Nanobody design against a bacterial DUF5655 domain-containing protein

This site mixes exposed aromatic rings with lysine, arginine, histidine and a few acidic groups, spread over strands, loops and helices. The chemical problem is to cover the rings without stranding the charges beside them. The target is a bacterial DUF5655 domain-containing protein, and the binder is a nanobody (VHH). All structures and binding effects here are inferred by computation, not observed.

Target sequence: MPTASNKMIGDFSGKPASAAMYTAIESYVMSLGAVTKHLTAQVSFSVNRKFLWVWAYEKTADGTLFLNVRLDRSMEDPHFHRVDQVSANRWNHHVVVKTMEAAESGWLRDLIRAGHEFAAQ

Starting nanobody: QVQLQESGGGLVQAGGSLRLSCAASGSVSSINVYGWYRQAPGKLRELVAAIIWFGLTNYADSVKGRFTISRDNAKNTVYLQMNSLKAEDTAVYYCNAEYISDDDSFEYWGQGTQVTVSS

Predicted structure:
């Protein structure tokens, strides 16, 4: 288990709802296989490359969690708060999760699985 | 590198209003979130308000309904509108900015501006 950074510990401090949502997302991501977890300024996950970043800001209320899923294509969906092309064939898809239902949703899991498939190539 | 400069502090009577400004300069296009913190003598620094790049805000319970955080992207300036001020709002107010991208995180602080609320 990688050691959590001081920043990550501070950003989740006093945020039990965000931590619960994080744990549900982590559990799903790790079940997909061949996944490595990284603890830097954000929690990130990789197979052959990084595909998912998860974080909270110290300044945001409990019950808010931020995700970025990287794919080799852009997707259009009302759930995204922002989609950015970061290189010729890489797009970041930003999602804000505010409920456990969203954290465990089929839609989010399908997105994370797509990221995992991209990262396994 | 980001520099933050607060202004607008001062002495105001209880019930009055004050607007703080935080001008950001340097590599400001990357900032994800701005915040205002405050610290009264003998107390820990506490979050007052925050605003993130797409407009989501957060407020301390003690200031909800009285304080409003806002951002002017063209001027790279964050504001704290403080209405219905109370003696317990007396503190040094600090602007804070945070950038998070992939594996990097940077946090920047202003030097603070004094707000004093008299009865």
């Amino acid at each position: 288990m990688p050691t959590a950074s001081n920043k990550m510990i501070g950003d989740f401090s006093g945020k039990p709802a965000s931590a619960a949502m994080y744990t549900a997302i982590e559990s799903y991501v790790m079940s997909l296989g061949a996944v490595t977890k990284h603890l830097t300024a954000q929690v990130s996950f990789s197979v052959n490359r990084k595909f998912l970043w998860v974080w909270a800001y110290e300044k945001t209320a409990d019950g808010t969690l931020f995700l970025n899923v990287r794919l080799d294509r852009s997707m259009e969906d009302p759930h995204f708060h922002r989609v950015d092309q970061v290189s010729a064939n890489r797009w970041n898809h930003h999602v804000v999760v505010k409920t456990m239902e969203a954290a465990e949703s089929g839609w989010l899991r399908d997105l994370i699985r797509a990221g995992h498939e991209f990262a396994a190539q | 590198q980001v520099q933050l400069q607060e202004s607008g502090g001062g002495l105001v009577q209880a019930g009055g209003s004050l607007r703080l400004s935080c001008a950001a300069s340097g590599s400001v296009s990357s900032i994800n979130v701005y915040g205002w913190y405050r610290q009264a003598p003998g107390k820990l620094r506490e979050l007052v308000a925050a605003i993130i790049w797409f407009g989501l805000t957060n407020y301390a319970d003690s200031v909800k309904g009285r304080f409003t955080i806002s951002r002017d992207n063209a001027k790279n300036t964050v504001y704290l509108q403080m209405n219905s001020l109370k003696a317990e709002d007396t503190a040094v107010y600090y602007c804070n900015a945070e950038y998070i991208s992939d594996d990097d995180s940077f946090e920047y602080w202003g030097q603070g501006t004094q707000v004093t609320v008299s009865s």

Numbering runs sequentially along each chain, without an antibody scheme. Substitutions are always in the binder, and each mutant is made from and compared with the running best, initially the starting nanobody.

Mutant 1. p.Asn32Asp changes a CDR1 residue that rests against target Tyr57. Once it is introduced, the predicted interaction strengthens. Asp32 keeps that packing, hydrogen-bonds to Tyr57 and forms a salt bridge with target Arg82. A carboxylate probably suits this spot because it serves both a hydrogen-bond donor and a cation. The substitution is carried forward.

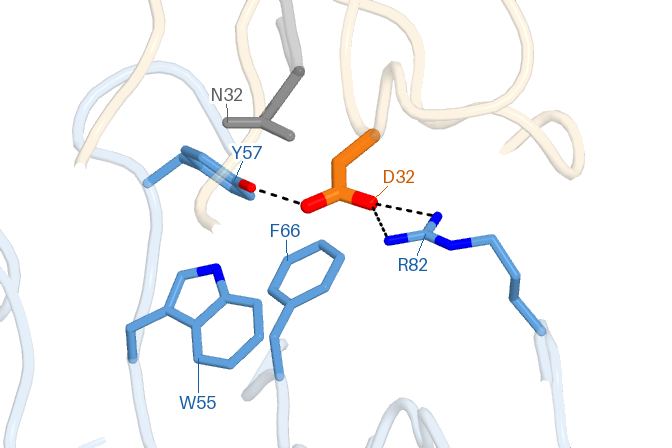
p.Asn32Asp with target Trp55, Tyr57, Phe66 and Arg82; close-ups show the old side chain in gray, the new in orange and target residues in blue. Throughout, dashed lines are the polar contacts of just the one model drawn; the description keeps to bonds found in a majority of the models.

Mutant 2. p.Glu107Asp shortens a CDR3 side chain that only grazes target Lys59. Predicted engagement of the target wanes. Asp107 lies near target Glu58, so repulsion with little compensation from the lysine may be responsible. Glu107 stays.

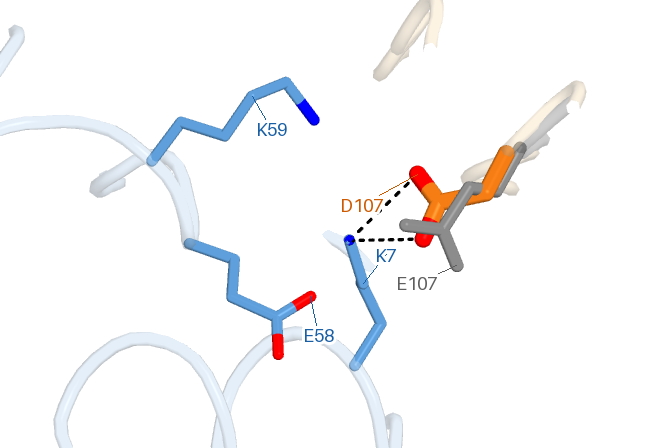
p.Glu107Asp with target Lys7, Glu58 and Lys59, the old binder overlaid on the new pose.

Mutant 3. p.Asn58Asp/p.Asp102Glu spans CDR2 and CDR3. Asn58 hydrogen-bonds to the target's Lys59 backbone and packs against Thr60 and Ala61; Asp102 pairs with target Arg70 and contacts Gln42 and Trp53. The complex is predicted to bind far less tightly than the running best. The pose shifts: Asp58 bonds to the Ala61 backbone, Glu102 pairs with target Lys50, and binder Asp32 loses Arg82. Either substitution could cause this, and neither is kept.

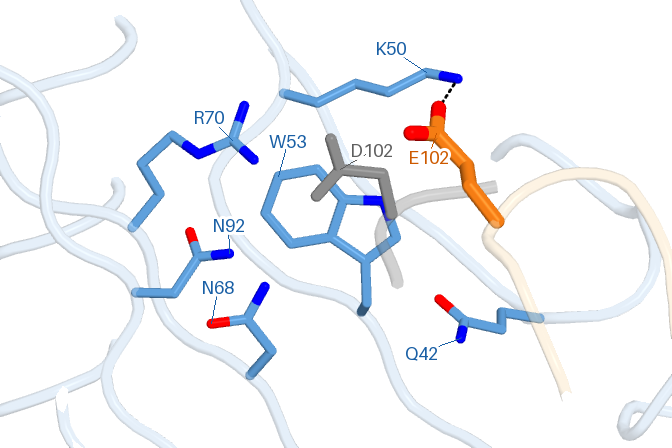
p.Asp102Glu with target Gln42, Lys50, Trp53 and Arg70.

Mutant 4. p.Tyr34Phe removes the hydroxyl from a CDR1 residue at the fringe of target Lys59. The predicted binding verdict is steady. Phe34 makes no lasting target contact, suggesting that the hydroxyl contributes little. Tyr34 remains.

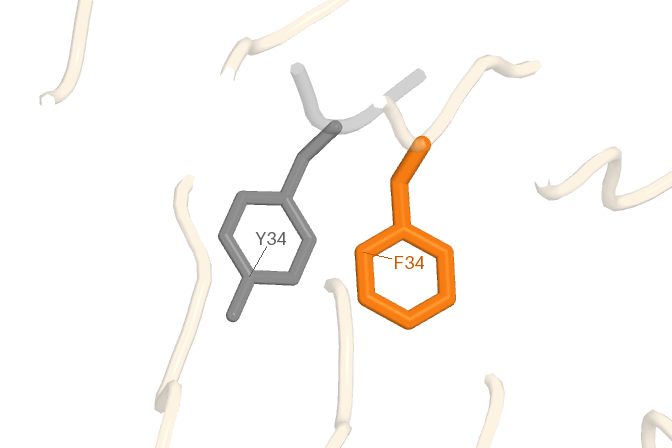
p.Tyr34Phe, with no target residue near enough to draw.

Mutant 5. p.Ser105Arg enlarges a CDR3 residue lying against target Lys7. With it in place, the modelled interaction strengthens. Arg105 reaches target Asp11 for a salt bridge and hydrogen-bonds to the Ala41 backbone. These gains apparently outweigh the like charge of nearby Lys7 and the loss of binder Glu98's bridge to that lysine. Arg105 joins the running best.

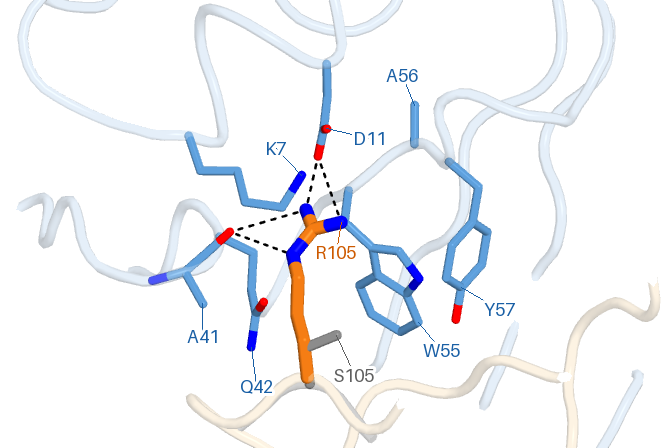
p.Ser105Arg with target Lys7, Asp11, Ala41 and Gln42.

Mutant 6. p.Tyr99Phe/p.Asp104Pro alters CDR3 residues that brush target Tyr57 and Gln42, respectively. Computed engagement declines. Both new residues remain peripheral, but binder Asp103 and Arg105 lose hydrogen bonds to target Trp53 and Ala41. Proline may constrain the loop between them, although its effect is not isolated. The pair is dropped.

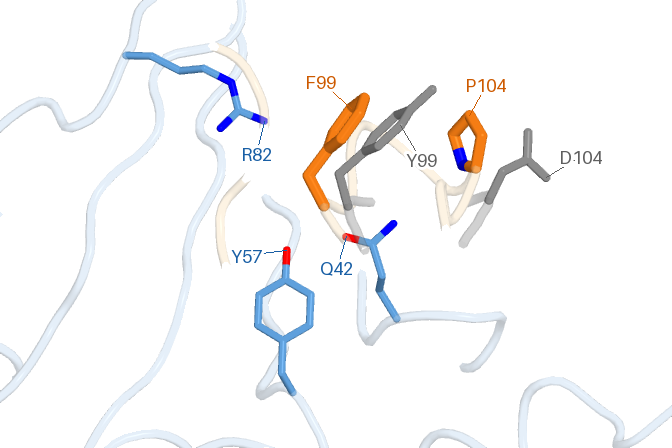
p.Tyr99Phe/p.Asp104Pro with target Gln42, Tyr57 and Arg82.

Mutant 7. p.Leu56Tyr replaces a CDR2 residue in marginal contact with target Thr64 and Lys98. The complex is expected to bind about as tightly as the running best. Tyr56 packs against target Thr60 and hydrogen-bonds to the Ala61 backbone, and it is unclear why this brings no gain. Leu56 is retained.

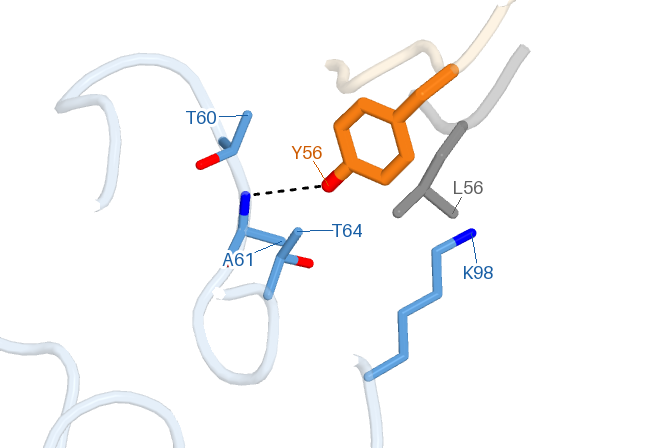
p.Leu56Tyr with target Thr60, Ala61, Thr64 and Lys98.

Mutant 8. p.Ile52Asn puts an amide in place of a CDR2 hydrocarbon side chain that leans on target Thr60. Predicted binding is much worse. The nanobody adopts a different pose, with Asn52 against target Tyr57. The branched, nonpolar isoleucine may help seat CDR2, and it stays.

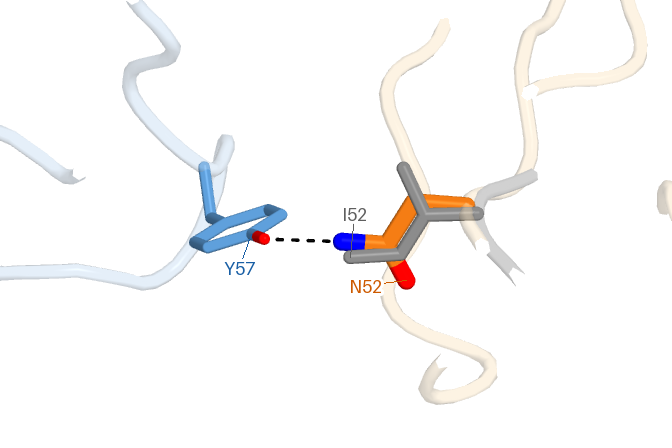
p.Ile52Asn with target Tyr57, the old binder overlaid on the new pose.

Mutant 9. p.Ser29Met lengthens a CDR1 residue that scarcely reaches target Arg82. After the substitution, the predicted interaction is essentially unaltered. Met29 finds no stable partner, so its added nonpolar surface presumably goes unused. It is not adopted.

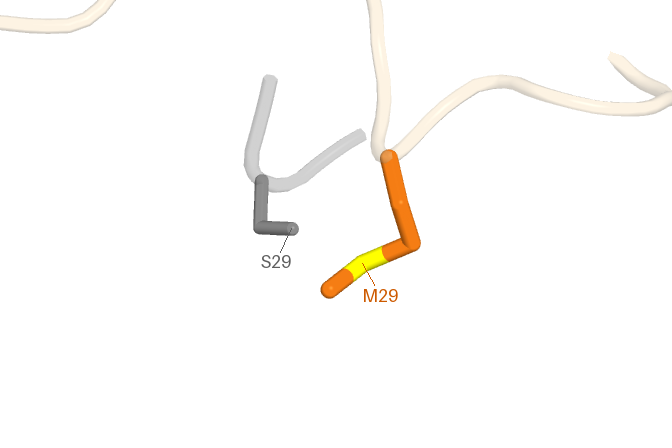
p.Ser29Met, with no target residue in drawing range.

Mutant 10. p.Asp32Leu/p.Glu98Phe makes two acids hydrophobic. Both touch target Tyr57, while Asp32 pairs with target Arg82 and Glu98, in CDR3, with Lys59. Modelled engagement falls sharply. Both new side chains pack against target Trp55 in a shifted pose, and both salt bridges are gone. Nonpolar contact seems a poor replacement for these charge pairs, though the separate costs are unknown. The acids stay.

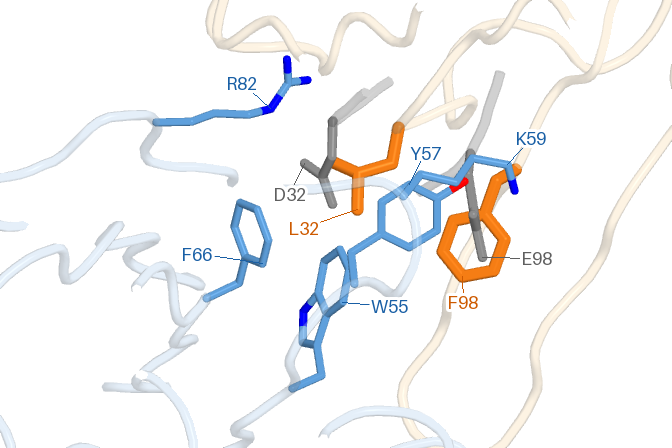
p.Asp32Leu/p.Glu98Phe with target Trp55, Tyr57, Lys59 and Arg82.

Mutant 11. p.Trp53Leu shrinks a CDR2 residue packed against target His81. The complex is computed to bind about as tightly as the running best. Leu53 covers the same histidine, suggesting that a smaller hydrophobe suffices. The binder keeps its tryptophan.

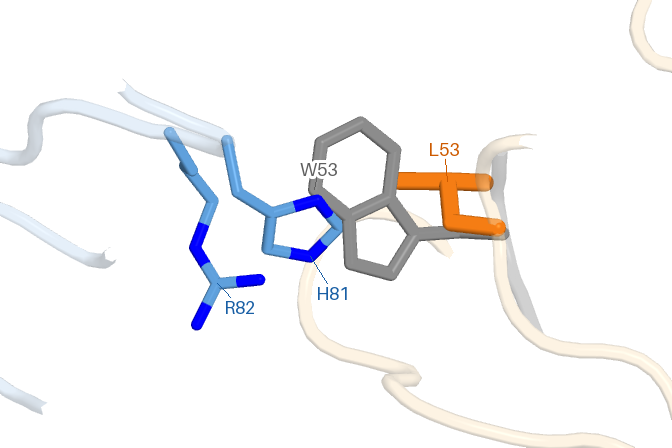
p.Trp53Leu with target His81 and Arg82.

Mutant 12. p.Tyr34Val/p.Tyr99Phe changes tyrosines that skim target Lys59 and Tyr57, respectively. The predicted verdict is little change. Val34 and Phe99 make similarly faint contacts, which probably explains the tolerance and points to proline as the likelier problem in mutant 6. Neither is carried forward.

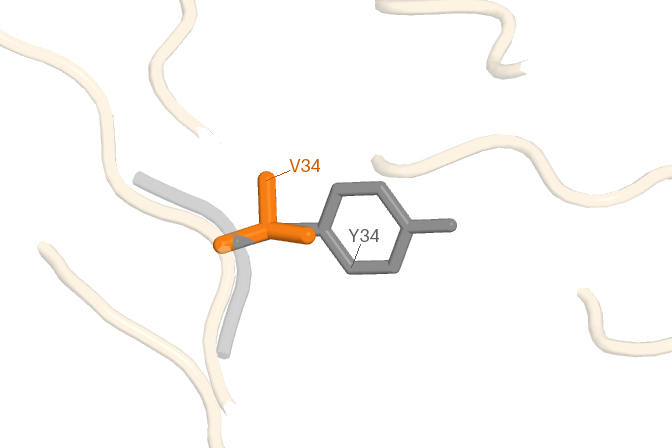
p.Tyr34Val, with no target residue close enough to appear.

Mutant 13. p.Asp103Lys reverses a CDR3 charge that pairs with target Lys50 and hydrogen-bonds to target Thr40 and Trp53. Once it is introduced, the computed interaction weakens. Lys103 loses all these contacts and merely grazes target Ala41. A cation is presumably ill suited to a spot lined by a lysine and hydrogen-bond donors. Asp103 stays.

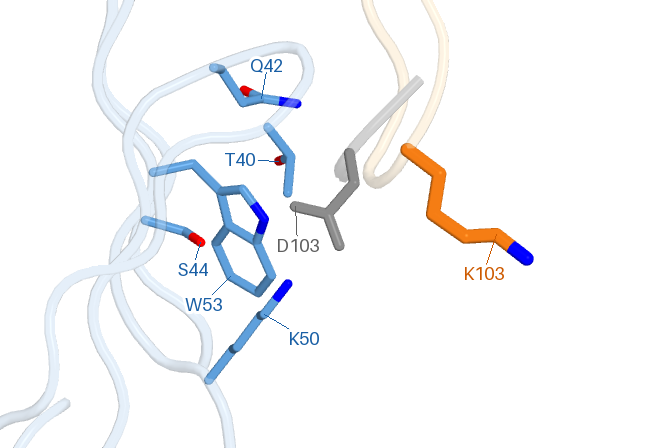
p.Asp103Lys with target Thr40, Lys50 and Trp53.

Mutant 14. p.Val33Gln/p.Asn58Tyr enlarges two residues. Val33, in CDR1, lies against target Tyr57 and Lys59, and Asn58 holds the target's Lys59–Ala61 loop. Predicted engagement wanes steeply. Gln33 keeps both neighbors, but Tyr58 retains only Thr60, and binder Asp32 loses Arg82. Losing asparagine's bond to the Lys59 backbone, as in mutant 3, may matter, but neither mutant tests position 58 alone. The pair is discarded.

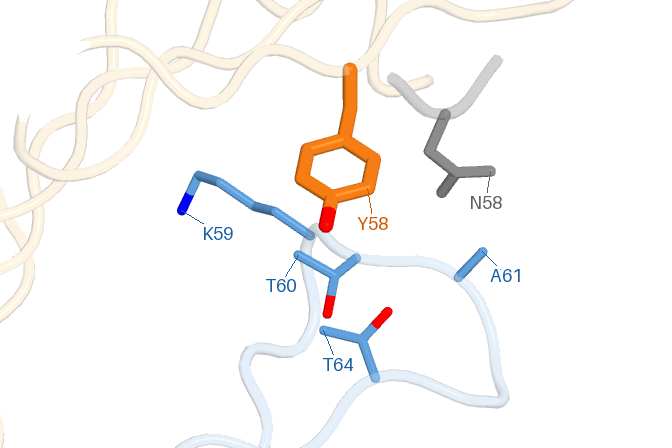
p.Asn58Tyr with target Lys59, Thr60 and Ala61.

Mutant 15. p.Phe54Val/p.Arg105Met replaces a CDR2 ring covering target His81 and Val96, along with the arginine bonded to target Asp11 and Ala41. The complex is predicted to bind less tightly than the running best. Val54 reaches only His81, and Met105 simply rests on target Lys7. Reduced packing, lost polar bonds or both could account for this. Neither substitution is kept.

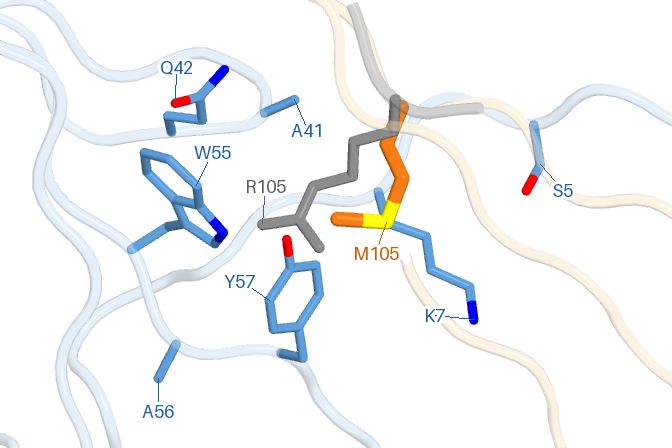
p.Arg105Met with target Lys7, Ala41, Gln42 and Trp55.

Mutant 16. p.Asp102Gly removes a side chain that pairs with target Arg70, from a residue that packs on target Trp53 and bonds to Gln42 through its backbone. Predicted binding improves. Gly102 makes backbone hydrogen bonds to both Gln42 and Trp53, although the Arg70 bridge disappears and binder Arg105 lets go of Asp11 and Ala41. The contacts do not fully explain the gain; glycine's flexibility may let the loop settle more comfortably. Gly102 is carried forward.

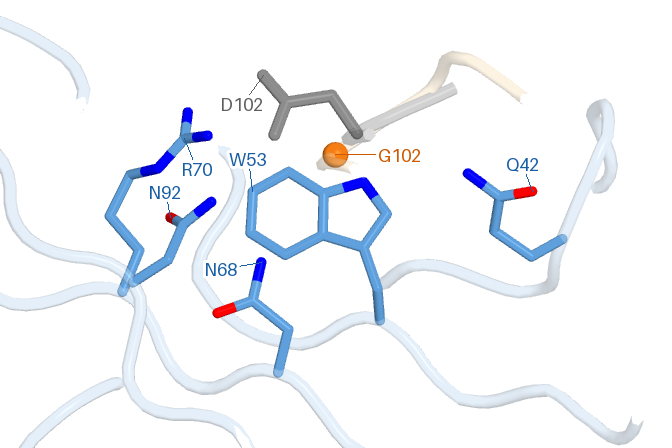
p.Asp102Gly with target Gln42, Trp53 and Arg70.

Mutant 17. p.Leu56Asp/p.Ile100Ala changes a CDR2 leucine now just brushing target Thr64 and a CDR3 isoleucine packed against target Gln42, Trp55 and Tyr57. With both introduced, the modelled interaction strengthens. Asp56 forms a salt bridge with target Lys98. Ala100 still touches Gln42 and Trp55 and keeps the backbone bond to Tyr57, while binder Arg105 regains Asp11 and Ala41. The new charge pair, extra room in CDR3 or both may help. The two enter the running best together.

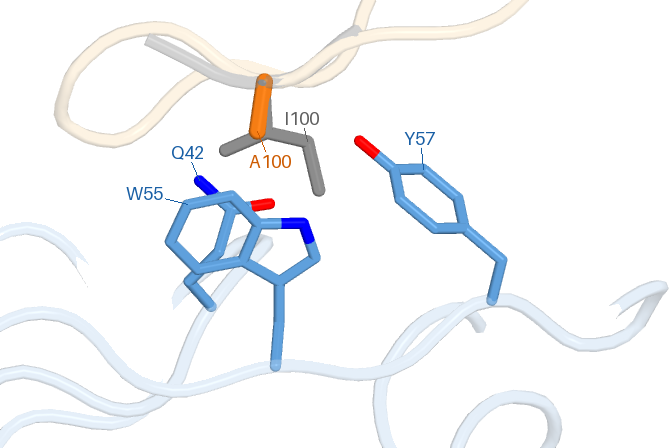
p.Ile100Ala with target Gln42, Trp55 and Tyr57.

Mutant 18. p.Phe54Trp enlarges the CDR2 ring resting on target His81. Predicted engagement stays about the same. Trp54 packs against target Val96 instead, apparently trading one contact for a comparable one. Phe54 remains.

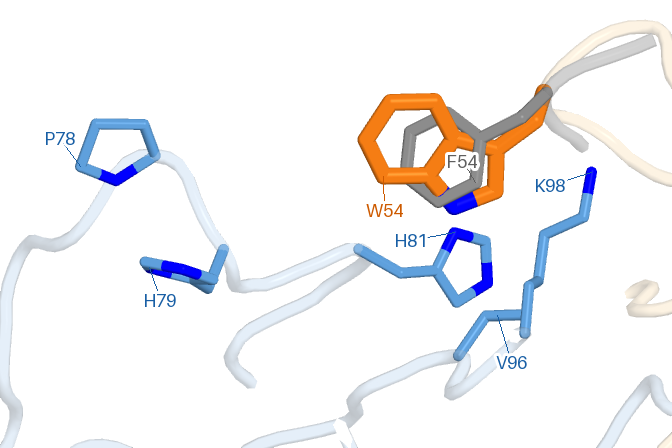
p.Phe54Trp with target His81, Val96 and Lys98.

The best design overall is mutant 17, carrying p.Asn32Asp/p.Leu56Asp/p.Ile100Ala/p.Asp102Gly/p.Ser105Arg. It is predicted to bind far better than the starting nanobody, and its interface is modelled with confidence.

Final nanobody: QVQLQESGGGLVQAGGSLRLSCAASGSVSSIDVYGWYRQAPGKLRELVAAIIWFGDTNYADSVKGRFTISRDNAKNTVYLQMNSLKAEDTAVYYCNAEYASGDDRFEYWGQGTQVTVSS

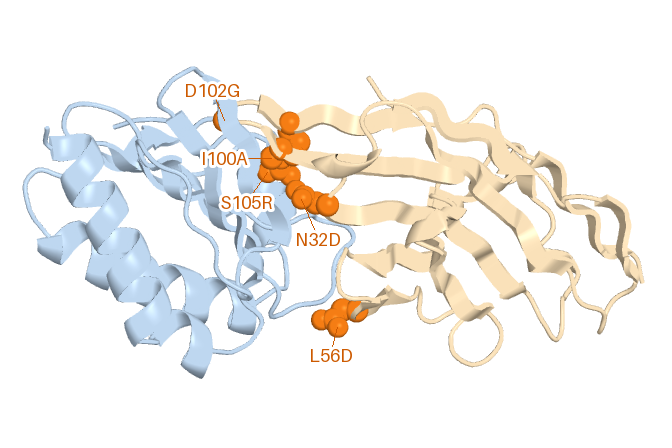
The whole final complex, with the target pale blue, the binder pale orange and side chains that differ from the start as orange spheres.

The predictions favor a binder that meets this target's cations with well-placed acids: Asp32 for target Arg82, Asp103 for Lys50, Glu98 for Lys59 and Lys7, and Asp56 for Lys98, though the last two are tested only in double mutants. Binder Arg105 supplies the opposite charge for target Asp11. Around target Gln42, Trp53 and Trp55, they favor a CDR3 that bonds through its backbone, with glycine at 102 and room for alanine at 100.

In CDR2, they favor nonpolar Ile52, hydrophobes at 53 and 54 beside target His81 and Val96, and probably the amide of Asn58 against the Lys59 backbone. Binder Val33, Tyr37, Leu47 and Ala50 pack around that lysine, while positions 29, 34 and 99 seem tolerant. The predictions disfavor asparagine at 52, lysine at 103, aspartate at 107, replacing the acids at 32 and 98 together with hydrophobes and, less certainly, proline at 104.